# Fitting an antibody to an arginine-rich face of a thioesterase domain

An arginine sits in a loop just past the end of a strand, offering a positive charge, hydrogen-bond donors and a long stem to lean against. More arginines lie to either side. This site belongs to a thioesterase domain-containing protein from Acetobacteraceae, and the binder was an antibody Fv. All structures and binding effects here were computed, and none was measured.

Target sequence: MALGTAEFDPVTAGWSEREAGGFTDLVGPLWARRDSEGWAYGLLAGPQHANVHGIVHGGMLMTLIDNALGLTVWEATGRQPAVTMQLNTQFIAAARPGDFIEARGEVLRVARSVVFVRGVLSVRGETVLAADGVWKVIRSSNQK

Starting antibody: VH: QVQLVQSGAEVKKPGASVKVSCKASGYTFTTYDISWVRQAPGQGLEWMGVIIIGEPNKYAQKLQGRVTMTTDTSTSTAYMELRSLRSDDTAVYYCARDFLGSLDVWGQGTTVTVSS VL: DIQMTQSPSSLSASVGDRVTITCRASEDGDITVSWYQQKPGKAPKLLIYADSKLQTGVPSRFSGSGSGTDFTLTISSLQPEDFATYYCQQDQYPETFGQGTKLEIK

Co-folded model of the target and the binder:
Amino acid sequence: MALGTAEFDPVTAGWSEREAGGFTDLVGPLWARRDSEGWAYGLLAGPQHANVHGIVHGGMLMTLIDNALGLTVWEATGRQPAVTMQLNTQFIAAARPGDFIEARGEVLRVARSVVFVRGVLSVRGETVLAADGVWKVIRSSNQK
Amino acid sequence: QVQLVQSGAEVKKPGASVKVSCKASGYTFTTYDISWVRQAPGQGLEWMGVIIIGEPNKYAQKLQGRVTMTTDTSTSTAYMELRSLRSDDTAVYYCARDFLGSLDVWGQGTTVTVSS
Amino acid sequence: DIQMTQSPSSLSASVGDRVTITCRASEDGDITVSWYQQKPGKAPKLLIYADSKLQTGVPSRFSGSGSGTDFTLTISSLQPEDFATYYCQQDQYPETFGQGTKLEIK
């Protein structure tokens, strides 16, 4: 539980905390909100996410967008498990502790076993990261 | 809502060609592949081929050389052309959207009758 | 090419019955299977994809199972609207369908 809130409170703004497990819980909490355009995801950045220069670590931004695109694929495939095959990112602007970083993904193509996606991270409507990627859909059966 | 709307019924003579259209709406056309399936009277479903966005199409071996499938992305329309028609090509022809190898949305079907 | 053999080719059942239709692949090609319902004069409708996933809007009385070469569609309590022909389909190119199972009212 974070002590002291930044100027933004996700709960008051209609966001719900997600329990995704594993690595994402270590760096979280991660947030989700559904609207007319689908799901949005978010992270309230804290000091623990900062690099030595006091801005949010590029690896944390990559973690957030990887999670958001993975959840975008999860929803688009009828909740079939998928894994990251490729993630390309462009770091456009800095994010800082206290920022609420919003993530959105969009499906570009659903092929036979892979899904092509793109997405952005934004802070107060300004893009801080752009990404595109490929997720491999894991063929599932009742055995698994 | 996602829809595939096909062109109307056709009557052809043996040796002619037929070209069936399939107009998509309610989604971004280039996001998904389009398969074509036919069904002769009283028979089961027969896969004809698939339009694969960004890759060469694949056709059923039985139809190789007689079938061509194309798209017009500006009109969100898929086409299937079958040449050198025979009486056993009489069937209902369907287009369908390919969702991870499954056909989740189907056109209403186009009846093609080949008779002398 | 992978052939899908459906059984039975037809069956009669009553409203409320539990119905099972099977599909066997000619070889294990690492396939997934979809199931379709078709009523006379209508296009097929997807029921089950990826072996066991229920398509949106399909009643939960429909379920799919299986892996490898043996796949099953089950209707847990047959309703009057379920009398139709059912097809399985495998997803490797060339995508092949089973011969169909006609489900009739007893």

Numbering runs sequentially along each chain. The loop arginine, target R112, initially met light-chain D91, Y93 and E95. The heavy chain covered target T77, R109 and V110, while light-chain T32 and D91 held target R139. Each variant was made from the best design so far, called the parent sequence.

## The R109 strand and its surroundings

Predicted affinity following heavy-chain T31W and light-chain A50L turned out far lower. T31 had rested on target R109 and shared a backbone hydrogen bond with V110, while A50 had grazed target Q80 and S140. The variant could not be docked reliably, and either larger side chain may have crowded the interface.

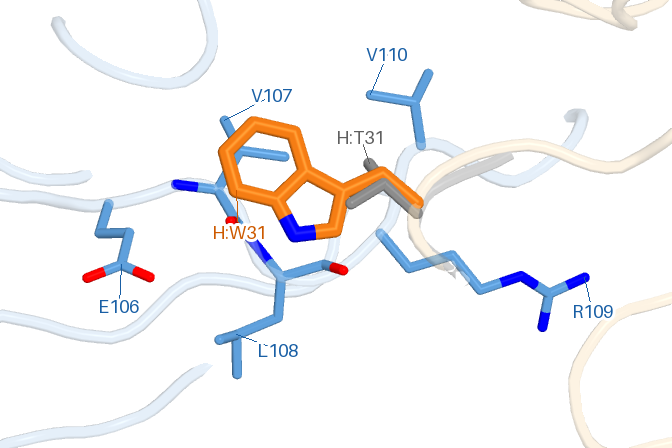
Heavy-chain T31W near target L108, R109 and V110, with the old side chain gray, the new one orange and target residues blue. These views use one predicted model apiece and draw its polar contacts as dashes; the discussion ignores those that don't recur across predictions.

Once heavy-chain I53Y/L100F was made, the antibody was expected to grip far more loosely than the parent sequence. The backbone of I53 had hydrogen-bonded to target R109, and L100 had nestled against target T77 and V110. No trustworthy complex emerged, perhaps because rigid rings fit poorly where branched side chains had been.

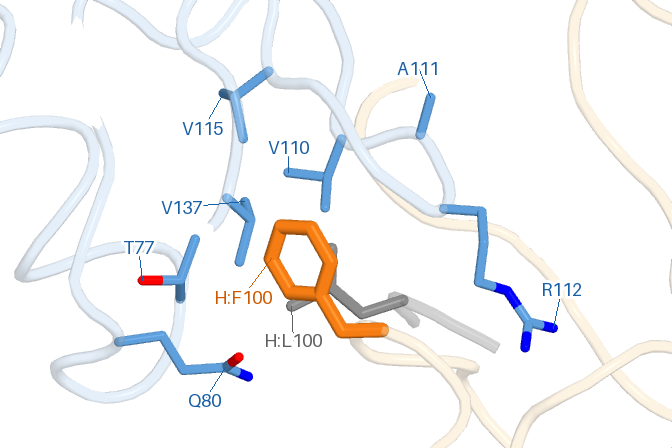
Heavy-chain L100F among target T77, V110 and A111.

Heavy-chain I53V with light-chain D30E was likely a setback, by the model's reckoning. Valine lay against target R109 but lacked isoleucine's backbone hydrogen bond. The longer E30 only brushed target R139 and N142, forming no salt bridge. A new backbone hydrogen bond from light-chain I31 to target S141 apparently did not compensate.

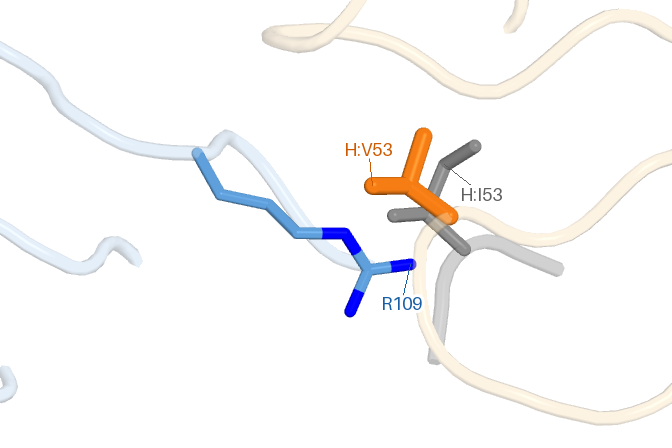
Heavy-chain I53V beside target R109.

Our model estimated that heavy-chain I52E with light-chain D51F boosted binding, and this became the parent sequence. Position 52 still only skimmed target R109, though an acid may suit that positive neighbourhood. Light-chain 51 shifted its faint contacts from target S140 and S141 to R139 and S140, and light-chain D91 now leaned on R112. Neither swap can be credited alone.

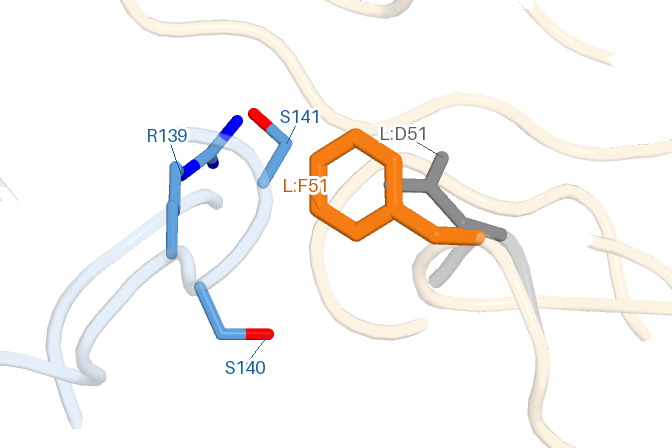
Light-chain D51F near target R139, S140 and S141.

## CDR-H3 and the neighbouring light-chain loops

With heavy-chain G101P and light-chain A50L, predicted binding went sharply down. The old residues had only just reached target R112 and Q80, respectively, and the variant had no dependable placement. Proline may have denied CDR-H3 a shape that glycine allowed, although A50L had now featured in both this loss and an earlier one.

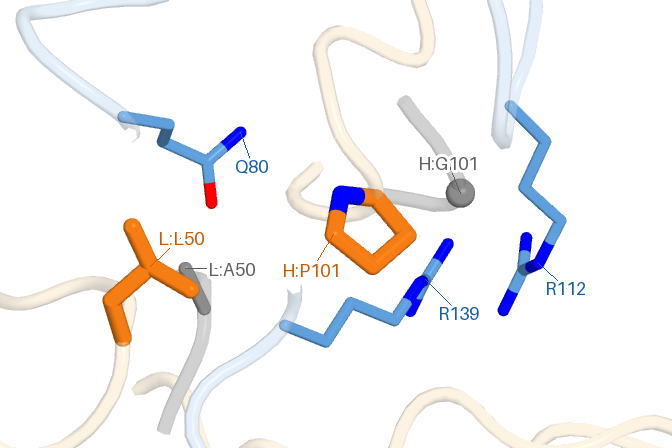
Heavy-chain G101P and light-chain A50L near target Q80, R112 and R139.

Modelled affinity after heavy-chain L100P and light-chain D28G turned out much lower, with no credible bound arrangement. D28 had made no lasting target contact, whereas L100 had covered target T77 and V110. Proline shortens that reach and constrains the backbone, making it the likelier cause.

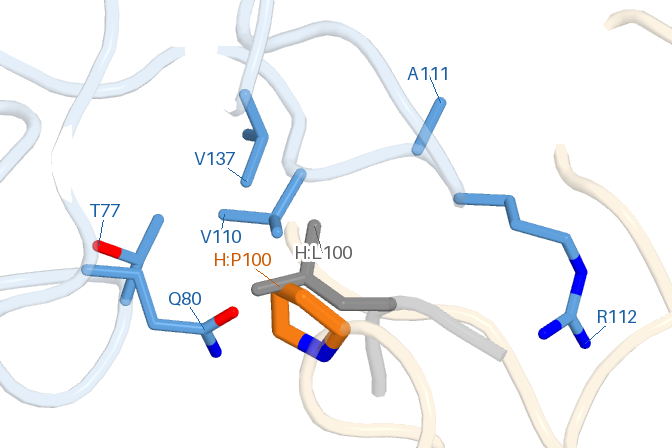
Heavy-chain L100P facing target T77 and V110.

Once heavy-chain F99Q and light-chain I31D were in place, the computed grip was looser than the parent's. Glutamine traded the ring's contact with target T77 for a hydrogen bond to the A76 backbone, while light-chain 31 still merely grazed target R139. Light-chain Y49 gained packing and a hydrogen bond at target G78, and K53 bonded to the target R79 backbone. These gains may have been worth less than the lost nonpolar contact.

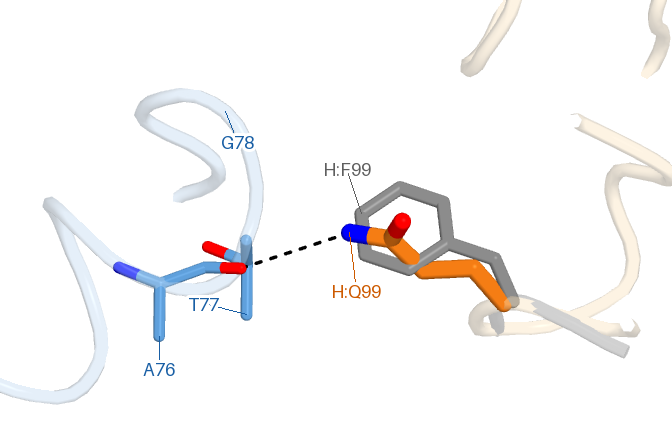
Heavy-chain F99Q beside target A76, T77 and G78.

Heavy-chain G101P with light-chain D91P was predicted to be a major setback. G101 had scarcely met the target, but D91 had formed a salt bridge with target R139 while leaning on R112 and bonding to it through the backbone. Proline lacks both the charge and a backbone NH. The complex could not be placed confidently, and either proline could have been responsible.

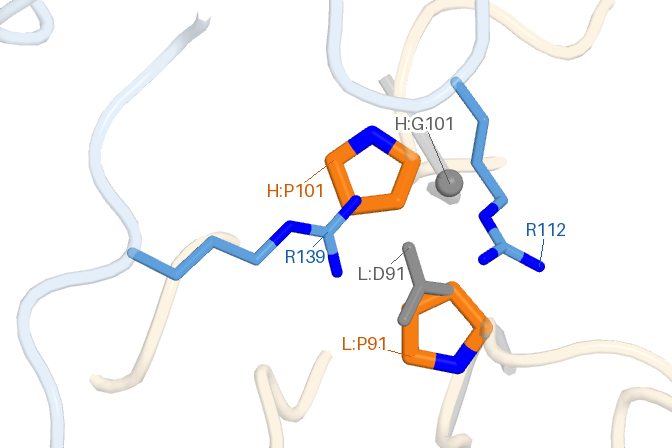
Light-chain D91P and heavy-chain G101P near target R112 and R139, with the variant laid onto the earlier design's pose.

## The flanks at R109 and R139

Our model estimated that heavy-chain E52D with light-chain F51L diminished binding. Aspartate turned a glancing contact with target R109 into a salt bridge, and light-chain D30 gained a hydrogen bond to target S141. However, leucine kept only a faint touch on target S140, and light-chain D91 stopped leaning on R112. An added salt bridge did not guarantee a better prediction.

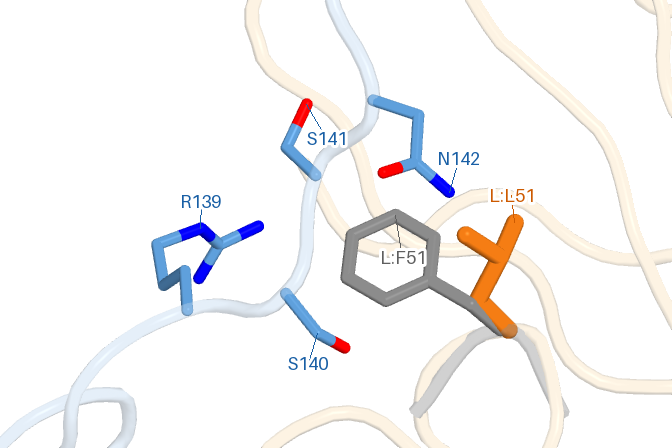
Light-chain F51L near target R139, S140 and S141.

For heavy-chain D33G with light-chain Q92K, computed binding fell steeply, and no reliable complex was found. D33 had formed a salt bridge with target R109, while Q92 had no regular partner. Removing an acid and adding a base plausibly both worked against such a positive surface.

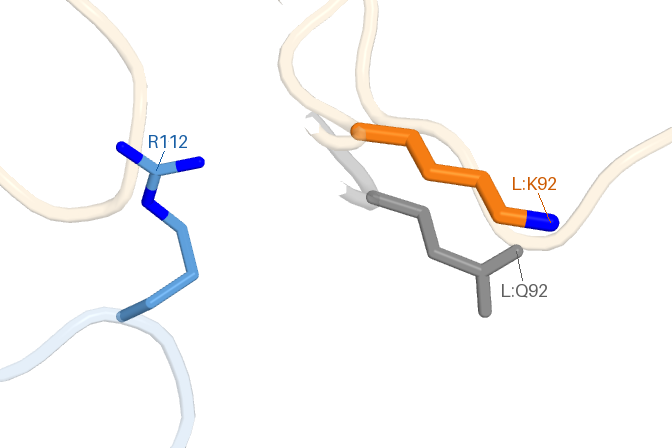
Light-chain Q92K near target R112.

Predicted affinity following heavy-chain I53V and light-chain F51Y came out lower. This time valine kept the backbone hydrogen bond to target R109 and also rested against it. Tyrosine lay on target S140 and S141, where phenylalanine had made only light contact nearby. The contacts do not explain the decline, though both variants containing I53V lost ground.

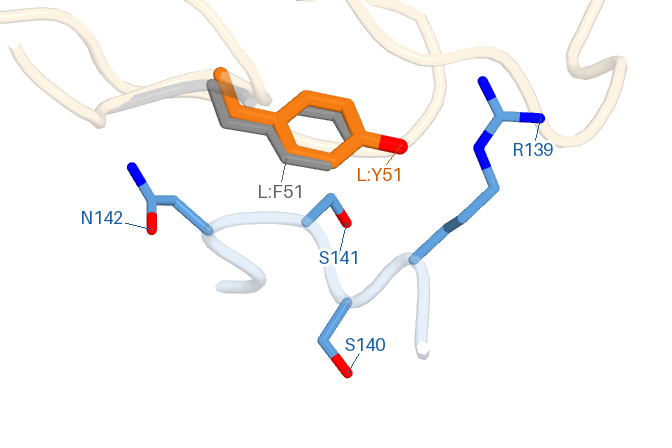
Light-chain F51Y beside target R139, S140 and S141.

## The T77 and V110 patch

With heavy-chain T30I/L100N made, the antibody was expected to hold on much more weakly than its parent. Position 30 lost its slight contact with target L108 and R109. Asparagine hydrogen-bonded to the target A111 backbone but gave up leucine's packing on T77 and V110, probably a poor trade on a largely nonpolar patch.

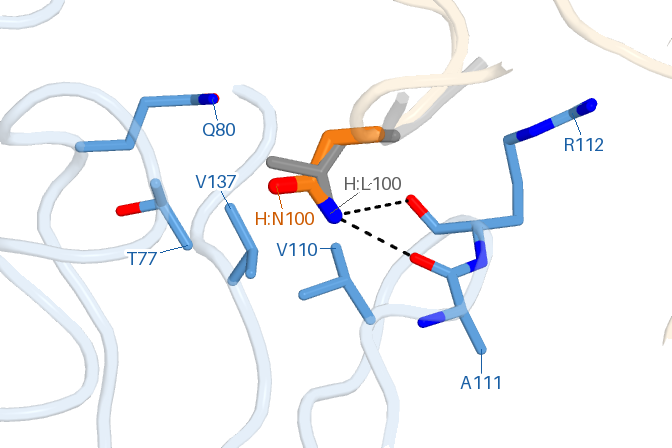
Heavy-chain L100N among target T77, V110 and A111.

Heavy-chain L100A with light-chain G29R was likely a large setback, according to the prediction. Light-chain 29 had no stable target contact before or after. Alanine left target T77 and only brushed Q80 and V110 through R112, although heavy-chain F99 and light-chain Y49 gained contacts with target G78. Aromatic, cyclic, polar and small replacements for L100 had all fared badly, suggesting that leucine's shape mattered, though each came with another swap.

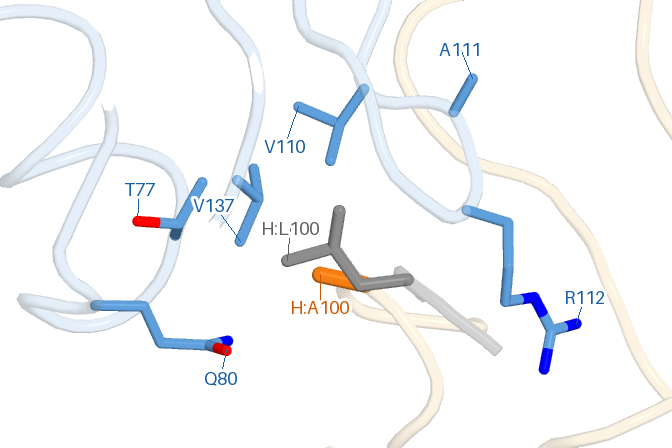
Heavy-chain L100A facing target T77, Q80 and V110.

## CDR-H1 and the light-chain loops

Our model estimated that heavy-chain T31V with light-chain E95D strengthened binding, and both were carried forward. Valine, close to threonine in shape, preserved the backbone hydrogen bond to target V110. E95 no longer had a steady contact in the parent sequence, and the shorter aspartate restored the salt bridge to target R112. That is a plausible source of the gain, but it was not tested alone.

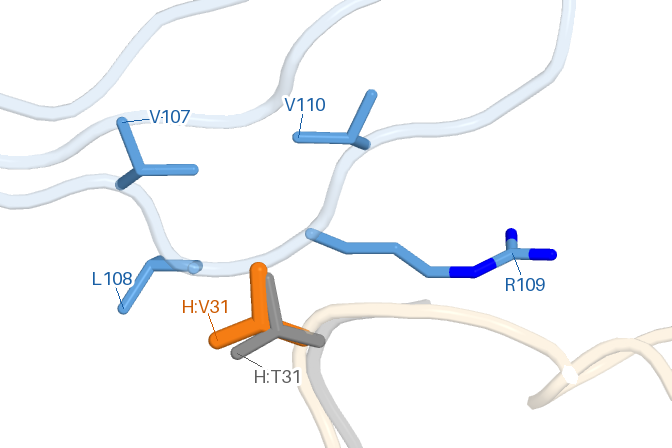
Heavy-chain T31V beside target L108, R109 and V110.

On making light-chain T32W/F51D, predicted binding went up, giving a new parent sequence. Threonine had touched and hydrogen-bonded to target R139. Tryptophan gave up that bond but spread across Q80, V137 and R139, where a broad ring can cover nonpolar surface and lie along an arginine. Position 51, back to aspartate, lost the packing on target S140 and S141 seen in this parent, and light-chain D91 stopped leaning on R112. The contacts point to tryptophan, without isolating it.

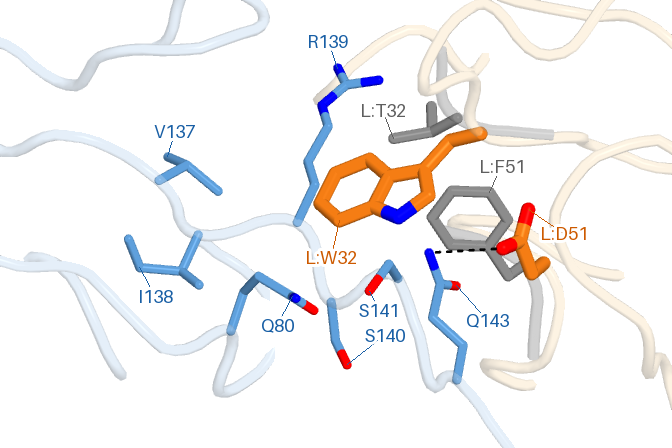
Light-chain T32W/F51D near target Q80, V137, R139 and S140.

Modelled affinity following heavy-chain T30W/V31L turned out lower. Tryptophan, like threonine, only skimmed target L108 and R109. Leucine kept the backbone bond to target V110 and added packing on L108, while light-chain D30 bonded to target S141. But heavy-chain E55 lost a salt bridge it had formed with target R109, so the extra bulk may have nudged neighbouring loops.

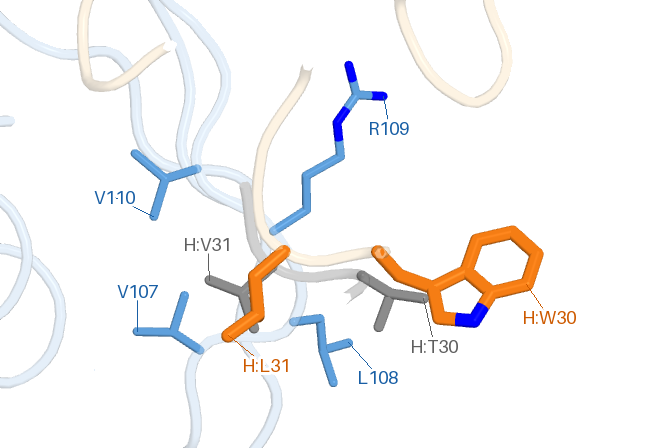
Heavy-chain T30W/V31L along target V107 through V110.

## The whole interface

The best design carried heavy-chain T31V/I52E and light-chain T32W/E95D. It had a confidently modelled interface and was predicted to bind far better than the start.

Final antibody: VH: QVQLVQSGAEVKKPGASVKVSCKASGYTFTVYDISWVRQAPGQGLEWMGVIEIGEPNKYAQKLQGRVTMTTDTSTSTAYMELRSLRSDDTAVYYCARDFLGSLDVWGQGTTVTVSS VL: DIQMTQSPSSLSASVGDRVTITCRASEDGDIWVSWYQQKPGKAPKLLIYADSKLQTGVPSRFSGSGSGTDFTLTISSLQPEDFATYYCQQDQYPDTFGQGTKLEIK

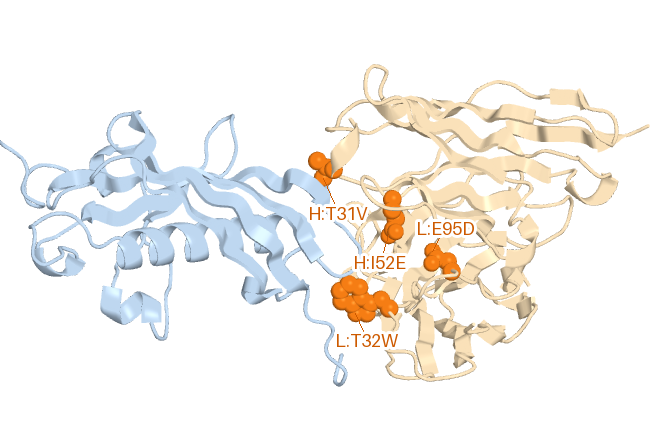
The final complex, with the target pale blue, the antibody pale orange and side chains that differ from the start as orange spheres.

The predictions favor well-placed acids around the target's arginines: heavy-chain D33 and E55 at R109, heavy-chain D98 and light-chain D95 at R112, and light-chain D91 at R139. They also favor aromatic cover, with light-chain Y93 on target R112 and light-chain W32 across Q80, V137 and R139.

At target T77 and V110, the preferred partners are heavy-chain F99, L100 and Y32. Heavy-chain 31 appears to need a compact, branched side chain as its backbone bonds to V110, and heavy-chain 53 did best as isoleucine.

Because swaps came in pairs, the cautions are inferences. The predictions argue against prolines in CDR-H3 or at light-chain 91, extra bulk at heavy-chain 31 or light-chain 50, added positive charge, and trading the nonpolar contacts of heavy-chain F99 and L100 for hydrogen bonds.